# Reworking a minibinder against a fungal acylphosphatase

The starting design is a 66-residue minibinder with three helices, modelled against an acylphosphatase from Phanerochaetaceae.

Target sequence: MALKSIEFSVSGLVQGVGYRYFVKGVARAEGLVGWVKNDPAGHVIGMAQGDGTAVETLKRELSIGPQHAKVTKVEVKSETSIDRLQFSSFNITY

Starting binder: MSPADRERQRIAYRALGILRRLAPYATSPESKAAITQTLSAIINGVEDLGDHELLMGLLRLKHKVQ

Modelled complex:
Amino acid sequence: MALKSIEFSVSGLVQGVGYRYFVKGVARAEGLVGWVKNDPAGHVIGMAQGDGTAVETLKRELSIGPQHAKVTKVEVKSETSIDRLQFSSFNITY
Amino acid sequence: MSPADRERQRIAYRALGILRRLAPYATSPESKAAITQTLSAIINGVEDLGDHELLMGLLRLKHKVQ
């Protein structure tokens, strides 16, 4: 019912392994909007918005990642309540 | 899919075909790294296309070479 917005950073062997494609798949299946990208430090970073239950599902899935990833840390940089979604879909950005 | 996206897709499928033919020759750590680093760059460059078959092909080859 309540909408949440999170910013996250994922560390580990997470670039070049299909991690962003995995995140997009989970986010879209859960009805989340936002974005995900690789950062120059080797992390995968992003923002996801949607129902609080969907956000919690994404957090769990971020710790798992796809078969070829090795996730060492998931940092939720911010988590706030919001009144309305700020994106129209969930996309991989660059 | 945009014309630019289709071009990236075509390039990536051709690159995958070439790397599949080269992979059996990658017997040293250095040649394995050359192939897997190239695959990682391609994966990073096409991950947004949403082409599951292409992405899985790239990932499977990378894993096989490692």

The binder's second helix brings I43 and N44 up to G16 in a target loop, and N44 also hydrogen-bonds to the target's R20, N38 and Y94. In the binder loop that follows, E47 meets the start of a target helix, while D48 lies against the target's I92 and Y94. From the binder's third helix, H52 and L55 rest on target Y21, L59 on V17 and H68, and H63 on H68, with K62 hydrogen-bonding to the G16 backbone.

All structures here are computed, and every effect on binding comes from a calculated assessment of the interface, not from an experiment. Each step makes one or more replacements in the binder and is compared with the reference, the best design up to that point.

1. What happens when R8I, E47L and D48F are made together? The variant is expected to be a much weaker binder, and it has no reliable pose. In the reference, E47 forms a salt bridge with target R20 and hydrogen-bonds to the backbone of Y19, R20 and Y21. Leucine can do neither. D48 also gives up its polar group, and R8 only grazed target Y94, so the loop is the likelier source of trouble.

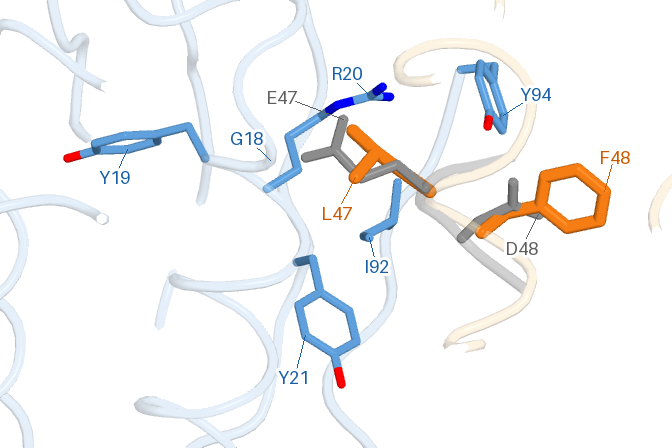
E47L and D48F overlaid on the reference pose near target G18 to Y21, I92 and Y94, with old side chains gray, new ones orange and target residues blue. In every panel, a dashed line is a polar contact in that particular model; the discussion ignores those that don't recur across predictions.

2. How do D48W, L55F and L59K fare? Together they are predicted to be very harmful, leaving the binder without a dependable placement. Larger rings replace D48 beside target I92 and Y94 and L55 beside Y21, while a charge replaces the leucine touching V17 and H68. Crowding or lost hydrophobic contact could be responsible.

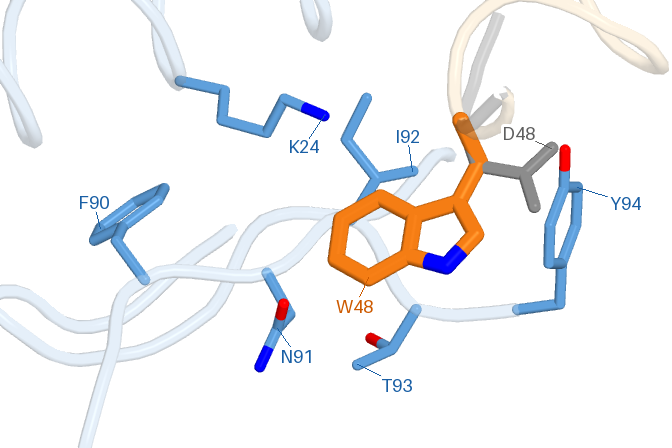
D48W overlaid on the reference pose, with target K24 and F90 to Y94.

3. What about I35M, T38I and N44D, all in the second helix? This design is expected to be a much stronger binder and becomes the reference. D44 keeps the hydrogen bonds to target G16, R20 and N38, drops the one to Y94, and adds a salt bridge with R20. Elsewhere, H63 gains a hydrogen bond to target H68 as L59 leaves it. Binder positions 35 and 38 make no lasting target contact before or after, so the new charge pair is the likeliest explanation, though it is not tested alone.

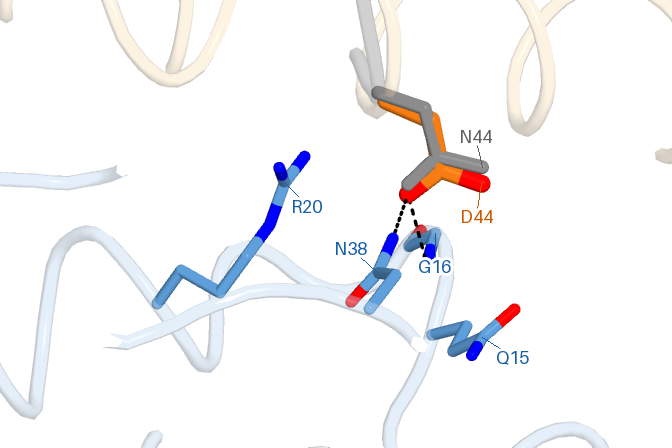
N44D with target Q15, G16, R20 and N38.

4. Where do D44S, E47W and L59Y lead? They are predicted to be very harmful, and no credible pose emerges. Both acids that paired with target R20 disappear, and a bulky tyrosine replaces the leucine against V17. Neither serine nor tryptophan offers the arginine a countercharge, which may account for much of the loss.

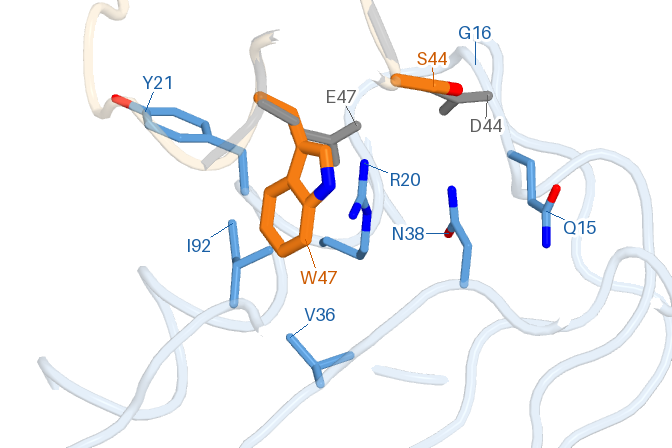
E47W and D44S overlaid on the reference pose, with target G16, R20, Y21, N38 and I92.

5. What is the effect of E47F, D48G and L55A? A much weaker binder is expected, with its position on the target unresolved. Phenylalanine cannot reproduce the hydrogen bonds of E47 to the target backbone. Glycine and alanine meanwhile remove side chains that leaned on target I92 and Y21, so polar bonds and surface contact are probably lost together.

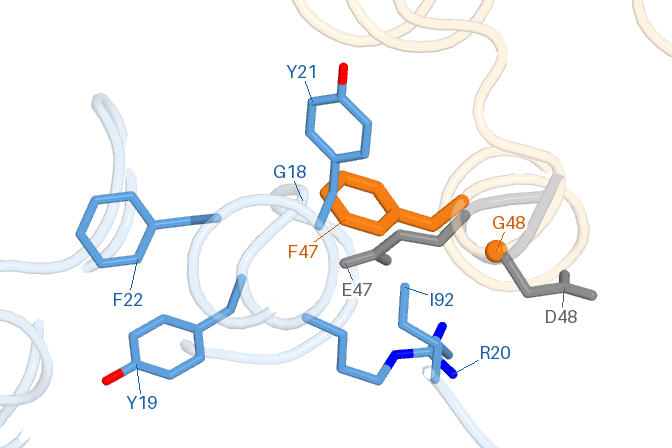
E47F and D48G overlaid on the reference pose, with target G18 to F22 and I92.

6. How does the design respond to D44N, H52D and K64E? The set is predicted to be very harmful. N44 retains the hydrogen bonds but loses the salt bridge with target R20. D52 still hydrogen-bonds to target Y21 but no longer lies against it as histidine did, and position 64 stays clear of the target. This fits a preference for charge at 44, although the lost histidine ring may matter too.

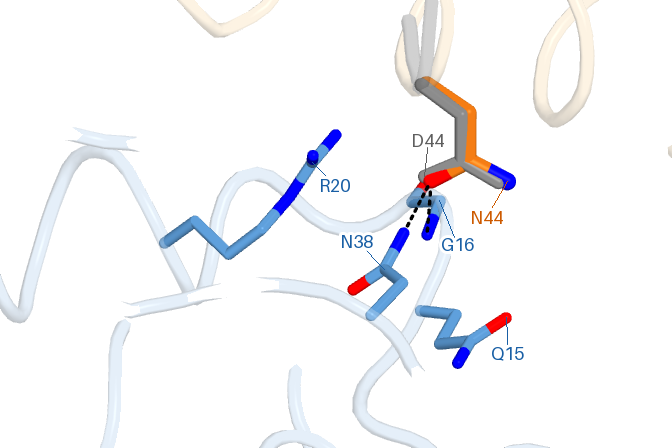
D44N with target Q15, G16, R20 and N38.

7. What does D48S do by itself? It is expected to give a weaker binder. In this comparison D48 touches only target I92, whereas serine touches I92 and Y94 and hydrogen-bonds to Y94. The contacts therefore do not explain the result. One possibility is that the negative charge of aspartate suits the positive surface nearby.

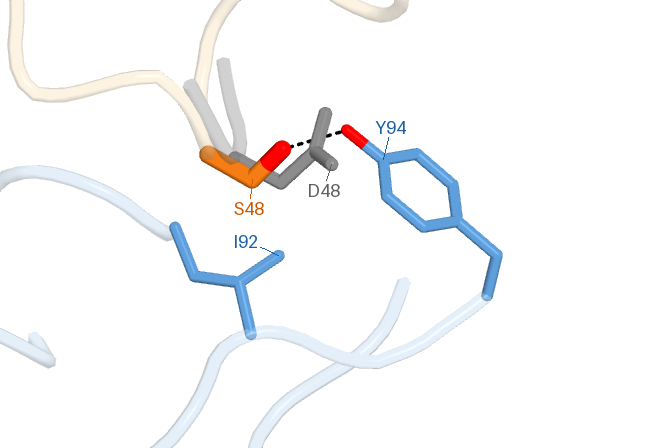
D48S with target I92 and Y94.

8. What comes of combining I43T, E47K and K62N? The prediction is a much weaker binder that finds no settled pose. Lysine puts a positive charge where glutamate paired with target R20, which should be repulsive. The other replacements shorten side chains that met target G16, I43 by direct contact and K62 through a backbone hydrogen bond.

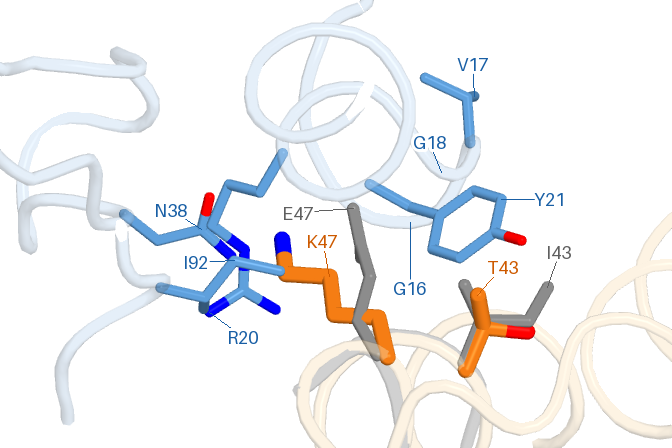
E47K and I43T overlaid on the reference pose, with target G16 to G18, R20 and Y21.

9. How does L59F perform alone? It is predicted to be very harmful, and the complex can no longer be modelled with confidence. L59 sits in the third helix against target V17. Phenylalanine is also hydrophobic, so its size and rigid, flat shape are the more plausible problem.

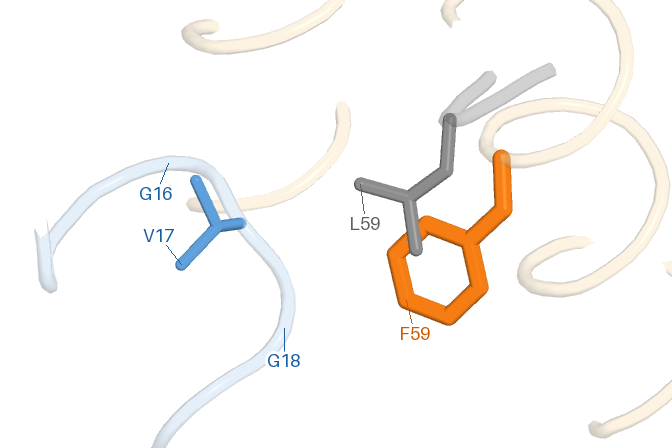
L59F with target G16, V17 and G18.

10. What follows from K62G? The design is expected to be a weaker binder. Lysine reached the backbone of target G16, while glycine makes no consistent target contact, and a new touch between binder S40 and G16 does not compensate. Glycine may also loosen the third helix.

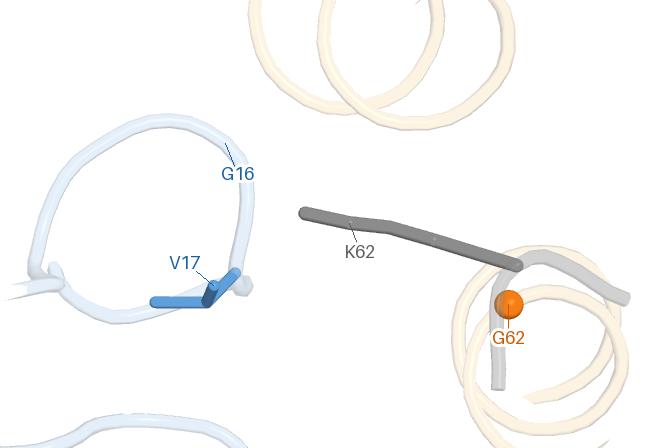
K62G with target G16 and V17.

11. And K62R at the same position? This replacement is predicted to be harmless, with no clear gain, so the reference stays. Arginine only brushes target L13, G16 and V17. Binder S40 and L59 pick up contacts with G16 and H68 respectively, while H63 loses its hydrogen bond to H68. The lysine's bond to G16 thus seems dispensable when a long, positive side chain remains.

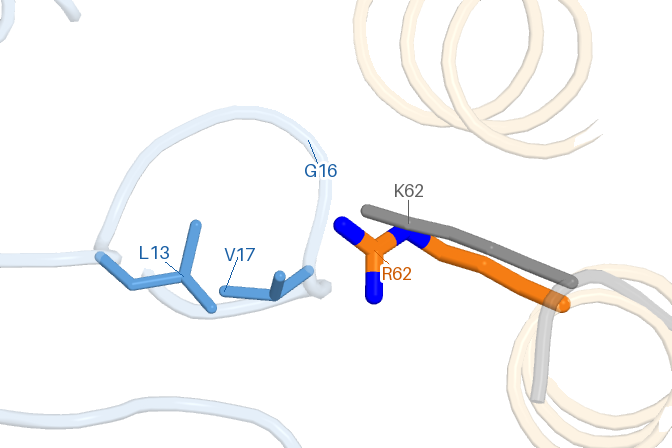
K62R with target L13, G16 and V17.

12. How do H52F, L55H and K62A work out? They are expected to make a much weaker binder, for which no trustworthy pose is found. Both third-helix residues on target Y21 change character: position 52 loses its ability to hydrogen-bond, and 55 turns polar. Alanine at 62 also lacks lysine's length and charge, so the cause cannot be narrowed to one site.

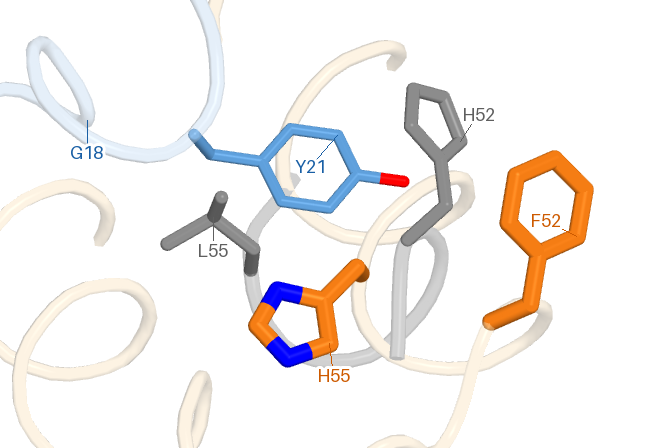
L55H and H52F with target G18 and Y21.

13. What does G50D do in the binder's loop? It is predicted to be helpful, and this design becomes the reference. Glycine scarcely reached target Y21, but aspartate forms salt bridges with K24 and R28, farther along the same target helix. Since nothing else is replaced, the gain belongs to G50D, most likely because it pairs with previously unused positive charges.

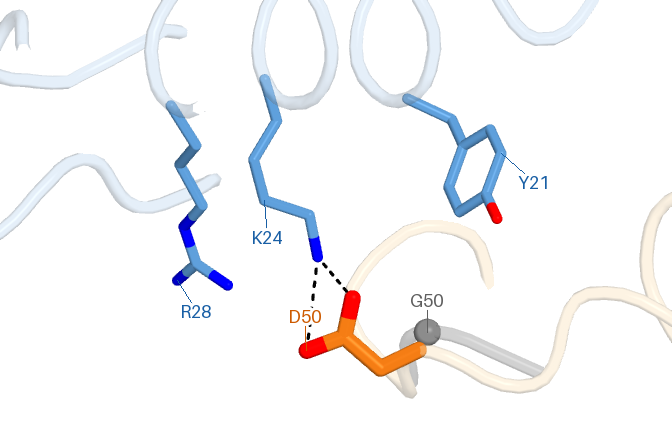
G50D with target Y21, K24 and R28.

14. How does K62S compare with this reference? A weaker binder is expected. Serine can form hydrogen bonds, but here it makes no lasting target contact and appears too short to reach G16. Binder S40 again touches G16, and E47 loses a contact with target I92 that it has in the reference. The result echoes K62G.

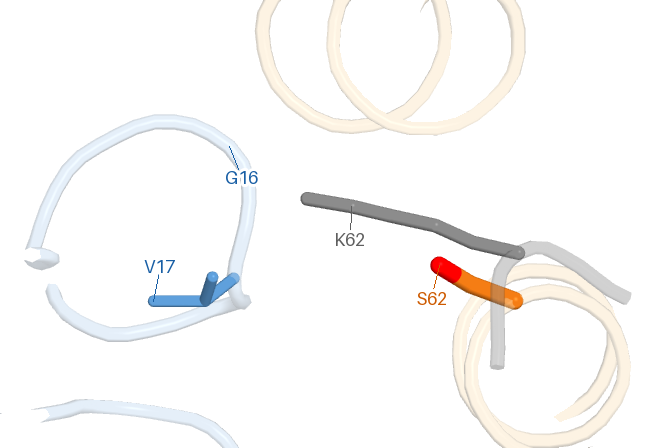
K62S with target G16 and V17.

15. What happens with I43P? The replacement is predicted to be very harmful, and the binding pose becomes uncertain. I43 rests on target G16 from within the second helix. Proline lacks the backbone NH a helix needs, so it may distort the segment carrying D44 as well as remove the isoleucine contact.

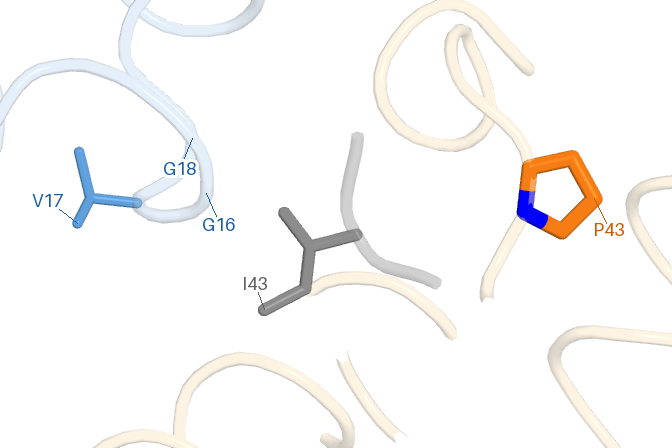
I43P overlaid on the reference pose, with target G16, V17 and G18.

16. What do Q37E, L59I and K64R change? As a group they are predicted to be harmless but no better, and are not carried forward. Binder positions 37 and 64 remain away from the target. I59 keeps the contact with target V17 and adds H68, suggesting that this site accepts another aliphatic side chain of leucine's size.

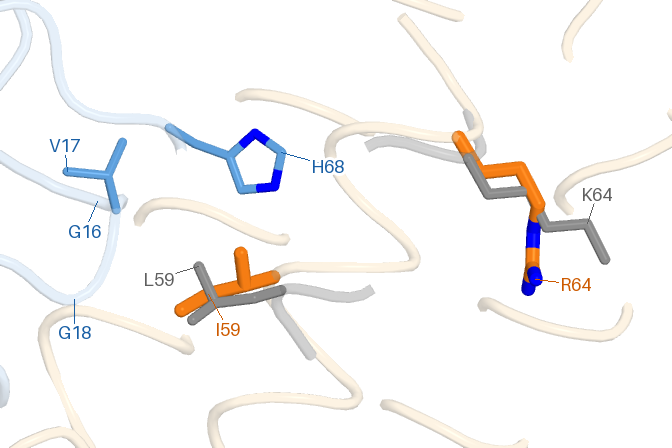
L59I and K64R, with target G16, V17, G18 and H68.

17. What is the effect of E47R alone? It is expected to produce a much weaker binder, with no convincing pose. Glutamate pairs with target R20 and accepts hydrogen bonds at the start of a helix, where exposed backbone NH groups attract negative charge. Arginine is bulkier and oppositely charged, so it probably conflicts with both features.

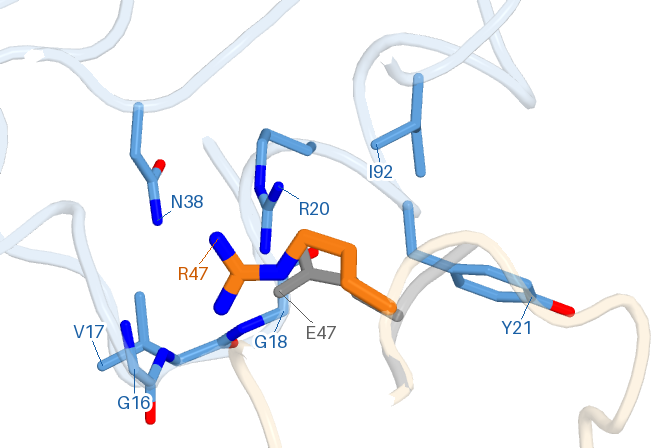
E47R overlaid on the reference pose, with target G16 to G18, R20 and Y21.

18. How about E47K, D48E and K62I? This combination is predicted to be very harmful, and the model cannot place the binder reliably. The charge facing target R20 is reversed again. The acid beside target I92 and Y94 grows longer, and the lysine reaching G16 becomes hydrophobic. Given step 17, the reversal may be enough, so little can be learned about D48E.

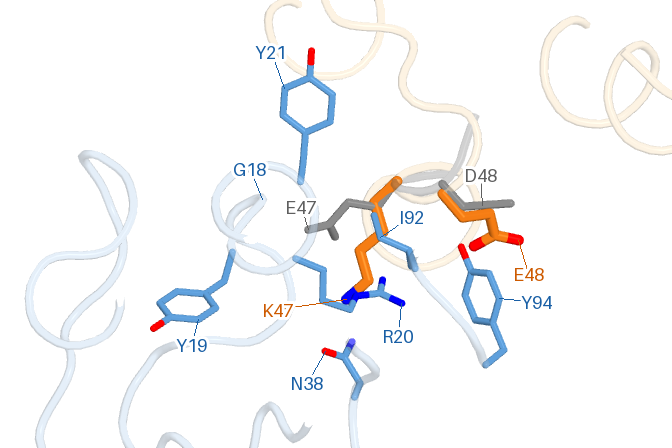
E47K and D48E overlaid on the reference pose, with target G18 to Y21, I92 and Y94.

19. What results from R8N, E47D and K62Q? The variant is expected to be a much weaker binder. D47 keeps the R20 salt bridge and I92 contact and hydrogen-bonds to Y94, but loses the bonds to the backbone of target Y19, R20 and Y21. Q62 still bonds to G16, as S40 now does, while N8 makes no regular contact. D44 loses a backbone bond to Y94 seen in this reference, and D50 parts from R28. Glutamate's reach seems to matter along with its charge, though E47D is not isolated.

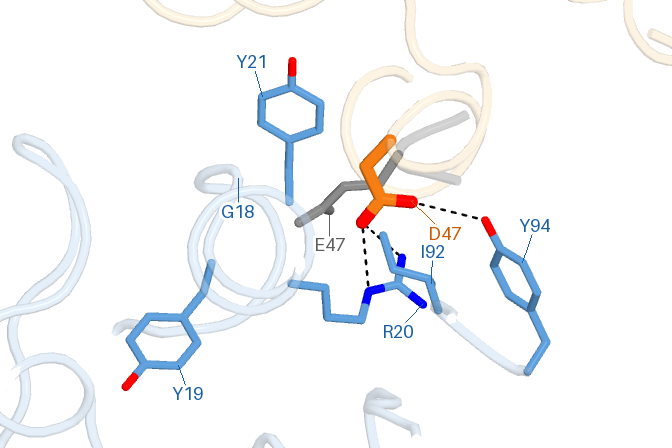
E47D with target G18 to Y21, I92 and Y94.

The best design overall comes from step 13 and carries I35M, T38I, N44D and G50D. It is expected to be a much stronger binder than the starting design, and its interface is modelled with confidence.

Final binder: MSPADRERQRIAYRALGILRRLAPYATSPESKAAMTQILSAIIDGVEDLDDHELLMGLLRLKHKVQ

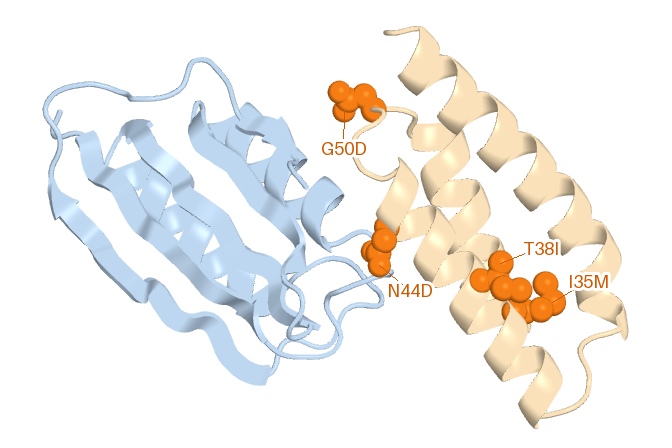
The final complex, with the target pale blue, the binder pale orange and side chains that differ from the start as orange spheres.

For this target, the predictions favor well-placed acids along the helix bearing R20, K24 and R28. Glutamate at binder position 47 appears central, meeting both R20 and the exposed backbone; every variant that replaces it fares much worse, though only arginine is tried alone. Aspartate is favored at 44 beside R20, on evidence from combined replacements, and at 50 facing K24 and R28, on direct evidence. At 48, aspartate does better than serine.

Around those acids, the predictions favor close-fitting contacts: I43 on target G16, H52 and L55 on Y21, and leucine or isoleucine at 59 against V17. H63 rests on target H68 but is never varied. Position 62 does best with a long, positive side chain, either lysine or arginine. The changes to avoid are a positive charge or hydrophobic side chain at 47, an aromatic ring at 59, proline at 43 and a very small residue at 62.